User: A glutamate on one of the target's helices takes hydrogen bonds from neighboring serines of a nanobody. The target is a bacterial Dabb family protein, and I want to understand how the two fit together.

Target sequence: MIKHVVFIKIKGAASDDEKLQDLKKLKEALDALAAQISQIKKFEVGINVSDSSSAYDLALIGEFDSKDDLETYRVHPEHKKVLDLISSIKGRTAVVDYEF

Starting nanobody: QVQLVESGGGSVQPGGSLRLSCVVSGYTFSILAMGWFRQVPGKGLEWVSGILVDSGSTYYADSVKGRFTISQDNAKNTVYLQMNSLKPEDTAMYYCAAKRLTPPGFSIETYWGKGTQVTVSS

Predicted structure:
């Protein structure tokens, strides 16, 4: 099985309120992927509550049966729309995929 | 347990319209989303449209966007799919689905209806 861990940091929001609204929109779009893409076996999206200077803004933890299923997710048209959303809010991502 | 019963399928000519209904019963706690999938014989299951329960936000596959409208009626525990400008390639068995996200571990459980056939032919 594959664990897919993603951290996202948003750059470009004009205010803390705008940043929170962007994070809520992103979380909703990510949550919708769990309903749209059958290869996703487990899926959790959380918005950061930490004040740490090293904190990212949002985390995604997903599980897939195989690397092939993870690739099906990555290339899925609905996932591409979420990548476009991340780009539009100047999101920076970090990814770890590991077997378990 | 969650139970789903579809209705509203049938045969129409190209350009026609149908309205699918899905009545939801049972324990609906932690339902993330409801929606419609379709399957053509010999092909895989294709996601068509969905609605997020908490926000009411609606989503559509590119192949149906602008032609199909998903909605919900909370008073009747019913989800609808209005299908307009139907094409022969929309011919499929249509399944209503509910997806539950259960902590801990956030596993996805999917509940399915039995399906309703939609046939679009000249």

Expert: Structures and outcomes here are all computed, so stronger or weaker binding describes the quality of a predicted interface, untested by experiment. Nanobody numbering is sequential.

That glutamate is the target's Glu28, held by Ser55 and Ser57 of CDR2. Along the helical surface, the nanobody's Leu52 and Tyr59 cover target Ala32, its Leu32 meets Asp31, and its Lys99 lies against Ala35. CDR3 also pairs with a target strand, backbone to backbone: Phe106 with target Phe43, and Ile108 with target Lys41.

User: What does p.Ser107Asp do in CDR3?

Expert: Predicted binding is essentially unchanged. Ser107 rests against the target's Lys42, and aspartate keeps that contact while adding a salt bridge. The charge pair may barely repay the cost of shedding water. The starting sequence remains the working design.

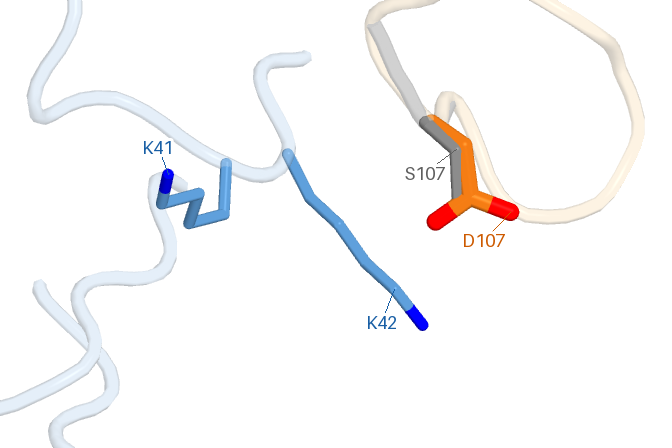
The p.Ser107Asp mutation beside target Lys41 and Lys42, with the old side chain gray, the new one orange and target residues blue. Dashes in these pictures mark polar contacts in a single prediction; the discussion ignores those that don't recur across predictions.

User: And p.Ser57Asn with p.Tyr59Arg, in CDR2?

Expert: Together they leave predicted binding about level, so neither is kept. Asparagine takes over serine's hydrogen bond to target Glu28, and arginine lies on target Ala32 as tyrosine does. Its long aliphatic stem plausibly stands in for the ring.

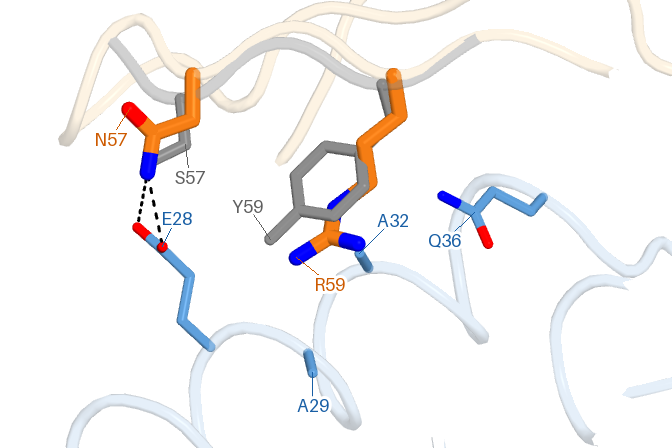
The p.Ser57Asn and p.Tyr59Arg mutations with target Glu28, Ala29, Ala32 and Gln36.

User: What if a side chain is removed, with p.Ser107Gly?

Expert: There is no appreciable shift in predicted binding. Glycine gives up serine's packing and only grazes the target's Lys41 and Lys42, which suggests that the serine contributes little. The working design stays as it is.

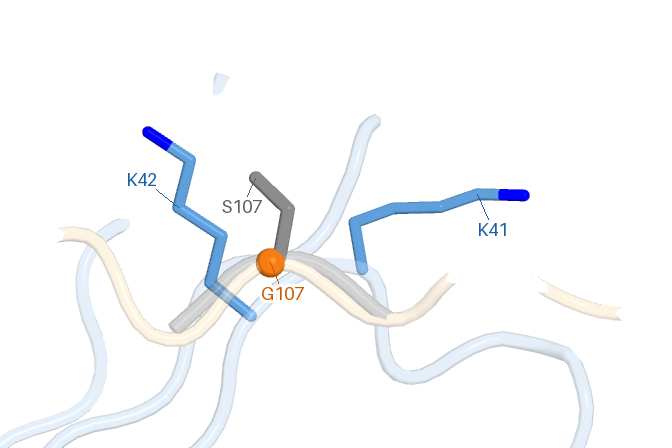
The p.Ser107Gly mutation near target Lys41 and Lys42.

User: How does p.Ser57Thr with p.Ser107Arg fare?

Expert: This mutant is predicted to boost binding and becomes the working design. Threonine retains the hydrogen bond to target Glu28 and, with its extra methyl group, also packs against that residue. Arginine lies along target Lys42, as serine does, despite the like charges. The added packing could explain the gain, but the mutations arrive together, so neither can take the credit.

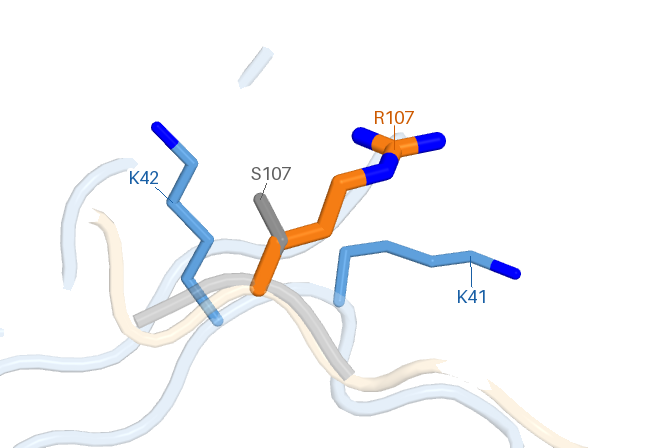
The p.Ser107Arg mutation beside target Lys41 and Lys42.

User: What about p.Leu101Lys in CDR3?

Expert: Predicted binding is much weaker, and leucine stays. Leu101 only brushes the target's Phe43, while lysine finds no lasting partner. Elsewhere, the nanobody's Phe106 loses both its backbone bond to Phe43 and its packing on target Glu44. Nanobody Pro104 now meets Glu44, and Ile108 meets target Lys42, so the charge seems to shift the loop and disrupt its strand pairing.

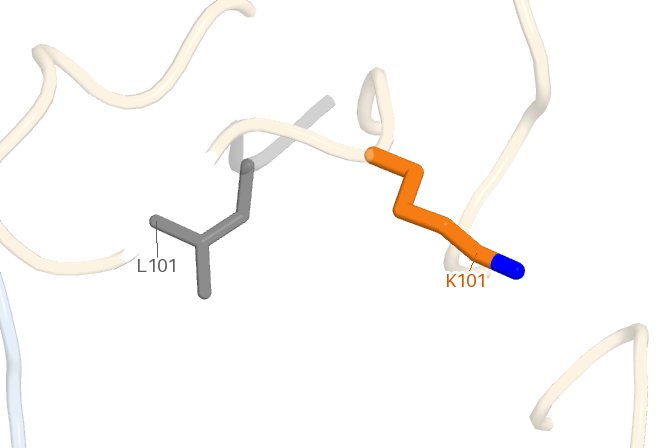
The p.Leu101Lys mutation, with the old nanobody overlaid on the new pose and no target residue near enough to draw.

User: And p.Tyr59Trp combined with p.Leu101Ile?

Expert: The pair is predicted to diminish binding and is dropped. Tryptophan spreads from target Ala32 onto Glu28 and Ala29, but the nanobody's Leu52 loses its hold on Ala32. Isoleucine lightly touches target Ala34 as well as Phe43. The larger ring may displace a useful neighbor, though this mutant alone cannot separate the two effects.

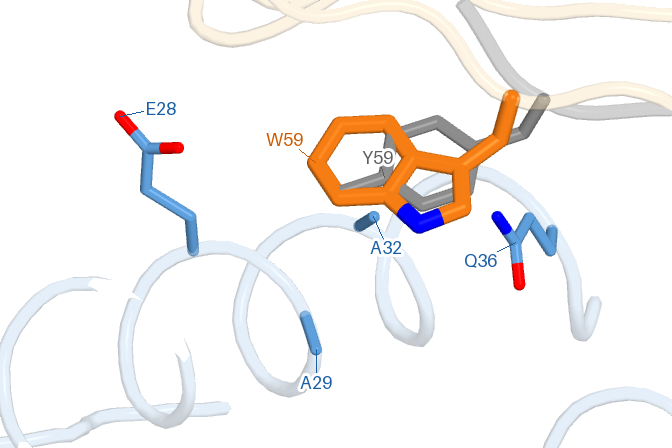
The p.Tyr59Trp mutation over target Glu28, Ala29, Ala32 and Gln36.

User: What happens with p.Leu32Val in CDR1?

Expert: Predicted binding falls sharply, so Leu32 is retained. In the working design, leucine sits at the edge of contact with target Asp31 and Ala34; with valine, no reliable pose emerges. Such light contacts do not explain the loss, although a shorter, beta-branched side chain might alter the loop's shape.

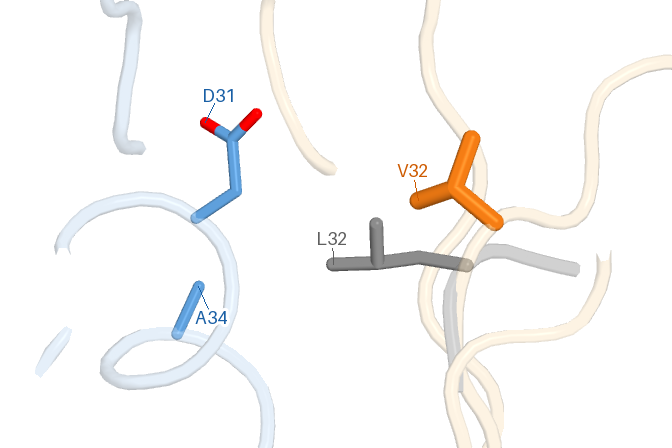
The p.Leu32Val mutation near target Asp31 and Ala34.

User: What does p.Leu101Ile do alone?

Expert: Predicted binding is stronger, and Ile101 joins the working design. Leucine skims only the target's Phe43, whereas isoleucine also skims Ala34. That is a small difference, so the benefit may lie in how this hydrophobic residue supports CDR3. The result also points to Trp59 as the liability in the earlier pair.

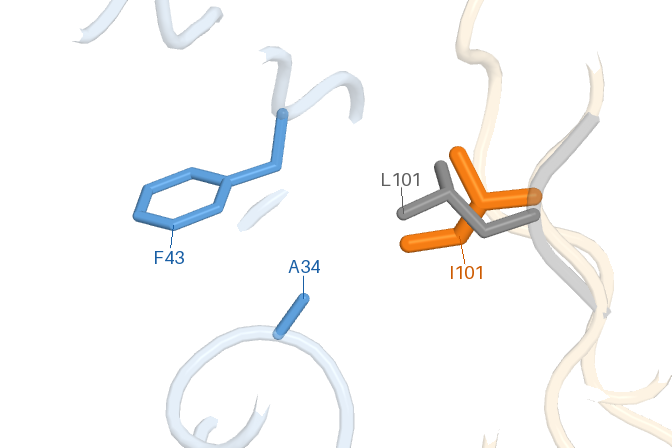
The p.Leu101Ile mutation near target Ala34 and Phe43.

User: How about p.Ile108Ser in CDR3?

Expert: It weakens predicted binding and is not adopted. Isoleucine nestles among the target's Ala34, Ile40 and Lys41. Serine keeps the backbone pairing with Lys41 and adds a hydrogen bond to that backbone, but loses the packing. Nanobody Lys99 gains packing and a hydrogen bond at Ala34, while Phe106 lets go of target Phe43 and Glu44. Hydrophobic bulk here appears to anchor the loop in a way that polar bonds cannot replace.

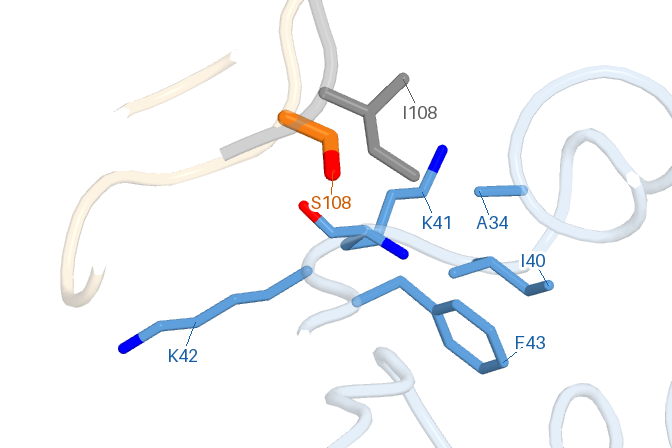
The p.Ile108Ser mutation among target Ala34, Ile40, Lys41, Lys42 and Phe43.

User: What comes of p.Leu52Tyr in CDR2?

Expert: A large drop in binding is predicted, and the working design keeps leucine. Leu52 fits against target Glu28 and Ala32, whereas the tyrosine mutant has no dependable docking arrangement. A long, rigid ring probably cannot fit so close to the helix.

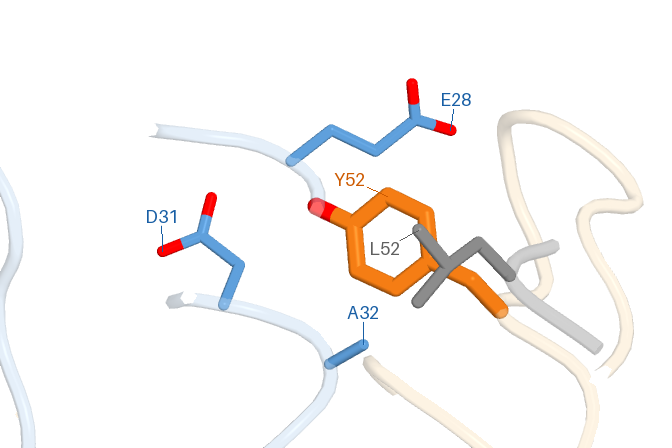
The p.Leu52Tyr mutation beside target Glu28, Asp31 and Ala32.

User: And p.Leu32Phe with p.Thr57Pro?

Expert: Predicted binding is weaker, so both are set aside. Phenylalanine trades leucine's contact with target Asp31 for Ala34 and Ala35. Proline still leans on target Glu28 but lacks the hydroxyl for threonine's hydrogen bond. Either change could be responsible.

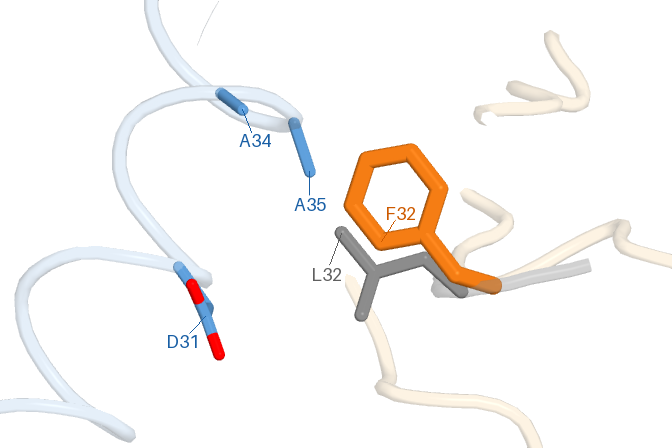
The p.Leu32Phe mutation with target Asp31, Ala34 and Ala35.

User: What is the effect of p.Gly105Glu in CDR3?

Expert: The mutation is predicted to boost binding and is carried into the working design. Glycine and glutamate both make only glancing contact with the target's Lys42, with no salt bridge, so the contacts leave the gain unexplained. A less flexible loop or longer-range attraction to the target's lysines might contribute.

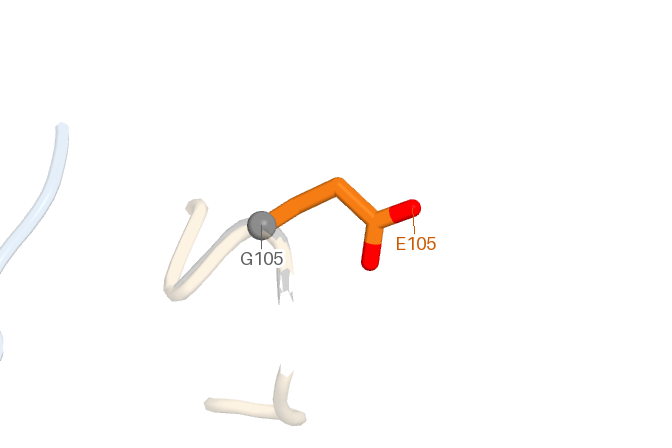
The p.Gly105Glu mutation, with no target residue close enough to draw.

User: How does p.Lys99Trp turn out in CDR3?

Expert: Binding is predicted to be far weaker, and lysine stays. Both side chains lie against the target's Ala35, so no lost contact accounts for it. The broad indole may fit poorly where a slender, flexible chain sits.

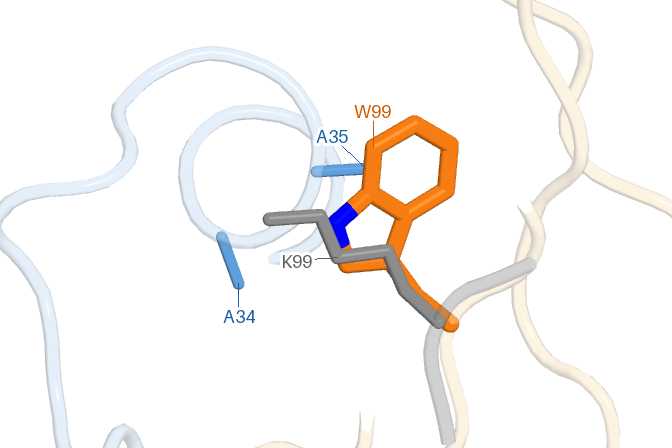
The p.Lys99Trp mutation beside target Ala34 and Ala35.

User: What about p.Phe106Asn?

Expert: This mutant has weaker predicted binding and is discarded. Asparagine preserves the backbone bond to target Phe43 and the contact with Glu44, even adding a hydrogen bond to the glutamate. The aromatic ring's larger nonpolar surface is apparently worth more than that bond.

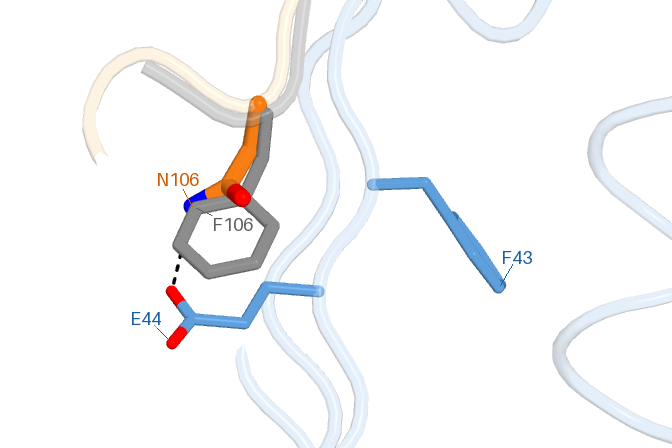
The p.Phe106Asn mutation with target Phe43 and Glu44.

User: And p.Lys99Arg, which keeps the charge?

Expert: It is predicted to diminish binding greatly, leaving the working design unchanged. Arginine maintains lysine's contact with target Ala35 and gains a hydrogen bond to the backbone of Ala34, so the contacts do not explain the decline. Since tryptophan also fares badly, the position may lack room for a wide, flat group, whatever its charge.

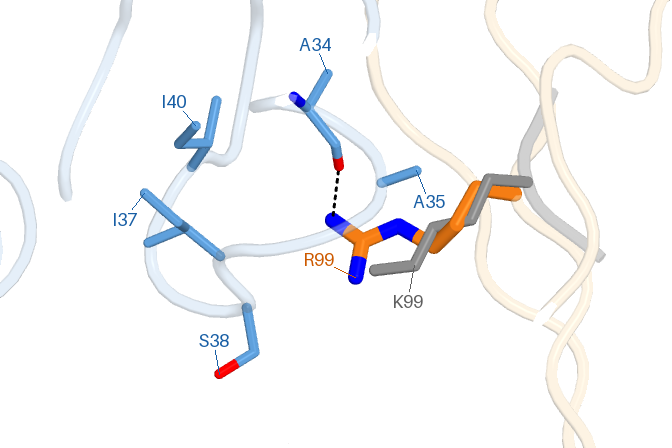
The p.Lys99Arg mutation amid target Ala34, Ala35, Ile37, Ser38 and Ile40.

User: What does p.Ala33Thr do in CDR1?

Expert: Predicted binding becomes much weaker, so alanine is kept. The nanobody's Ala33 scarcely reaches target Ala35. Threonine presses against it, and neighboring Leu32 loses its packing on target Asp31. The extra bulk may wedge CDR1 away from the helix.

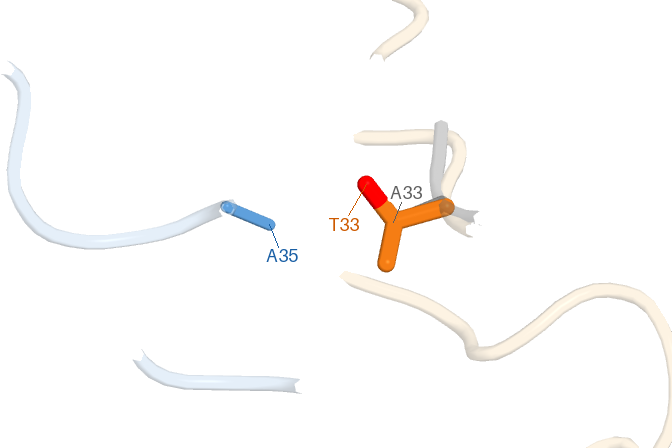
The p.Ala33Thr mutation facing target Ala35.

User: How does p.Phe106Pro compare?

Expert: The prediction is for far weaker binding, and Phe106 remains. Proline keeps a backbone bond with target Phe43, presumably through its carbonyl, and still touches Glu44, so the contacts reveal little. Like asparagine it lacks the aromatic ring, and its constrained backbone may additionally strain the strand pairing.

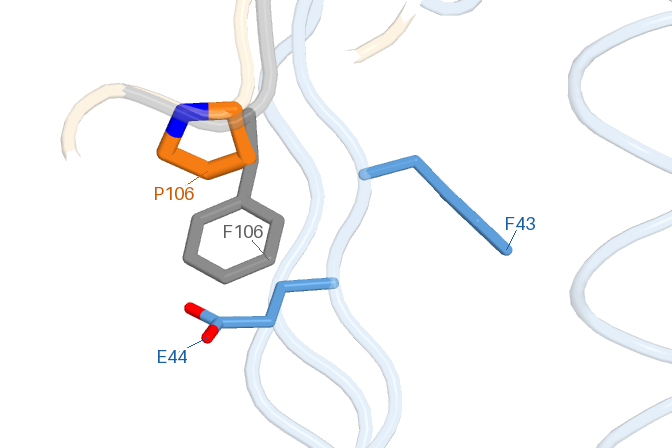
The p.Phe106Pro mutation with target Phe43 and Glu44.

User: What about p.Asp54Arg with p.Ile101Lys?

Expert: Together they lower predicted binding, and neither is taken up. At position 54 in CDR2, neither aspartate nor arginine engages the target consistently. Lys101 replaces isoleucine's faint contacts with a salt bridge to target Asp31 and a hydrogen bond to the backbone of Phe43. The loss echoes the earlier lysine mutant and fits a preference for a hydrophobic residue at 101, but Arg54 may share the responsibility.

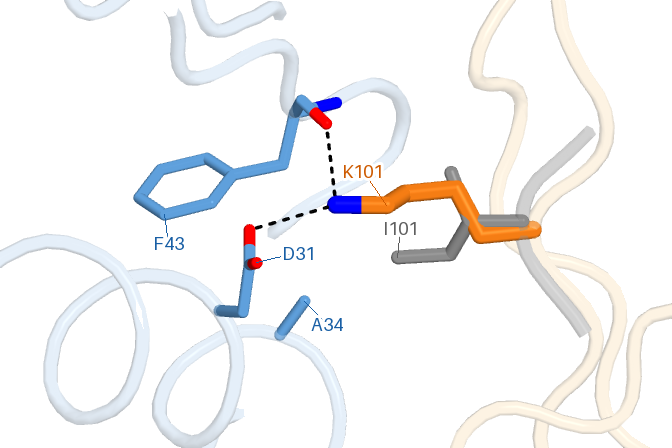
The p.Ile101Lys mutation with target Asp31, Ala34 and Phe43.

User: Which design comes out best overall?

Expert: The one carrying p.Ser57Thr, p.Leu101Ile, p.Gly105Glu and p.Ser107Arg. Its predicted binding is far stronger than that of the starting nanobody, and its interface is modelled with confidence.

Final nanobody: QVQLVESGGGSVQPGGSLRLSCVVSGYTFSILAMGWFRQVPGKGLEWVSGILVDSGTTYYADSVKGRFTISQDNAKNTVYLQMNSLKPEDTAMYYCAAKRITPPEFRIETYWGKGTQVTVSS

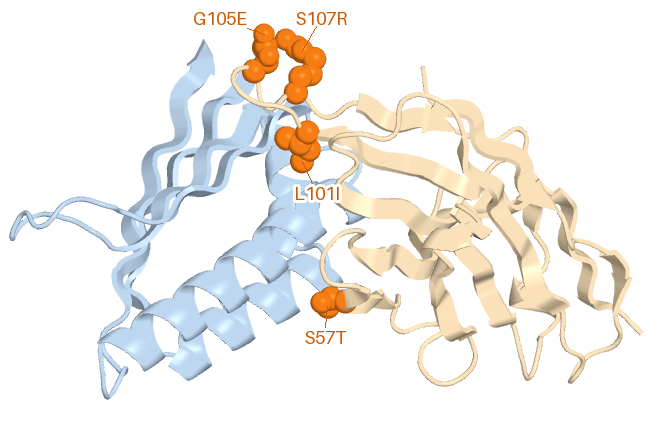
The whole final complex, with the target pale blue, the nanobody pale orange and side chains that differ from the start shown as orange spheres.

User: So what does this target want from a binder?

Expert: Along the helix, the predictions favor a close fit. Target Glu28 takes hydrogen bonds from small polar residues, here Ser55 and Thr57. Around target Asp31, Ala32 and Ala35, the favored nanobody residues are leucines at 32 and 52, a small Ala33 and a slender Lys99, with Tyr59 preferable to tryptophan. In the framework, Trp47 rests on target Gln36 and Glu78, and Asp62 forms a salt bridge with target Lys81, though neither is probed by mutation.

At the strand, they favor backbone pairing with target Lys41 and Phe43, supported by the nanobody's aromatic Phe106 and hydrophobic Ile108 and Ile101. Glutamate is preferred to glycine at 105, while 107 accepts very different side chains.

The predictions argue against extra bulk at nanobody positions 33, 52 and 99, valine at 32, proline at 106, and polar replacements at 101, 106 or 108. At this site, a new hydrogen bond or salt bridge does not appear to make up for lost packing.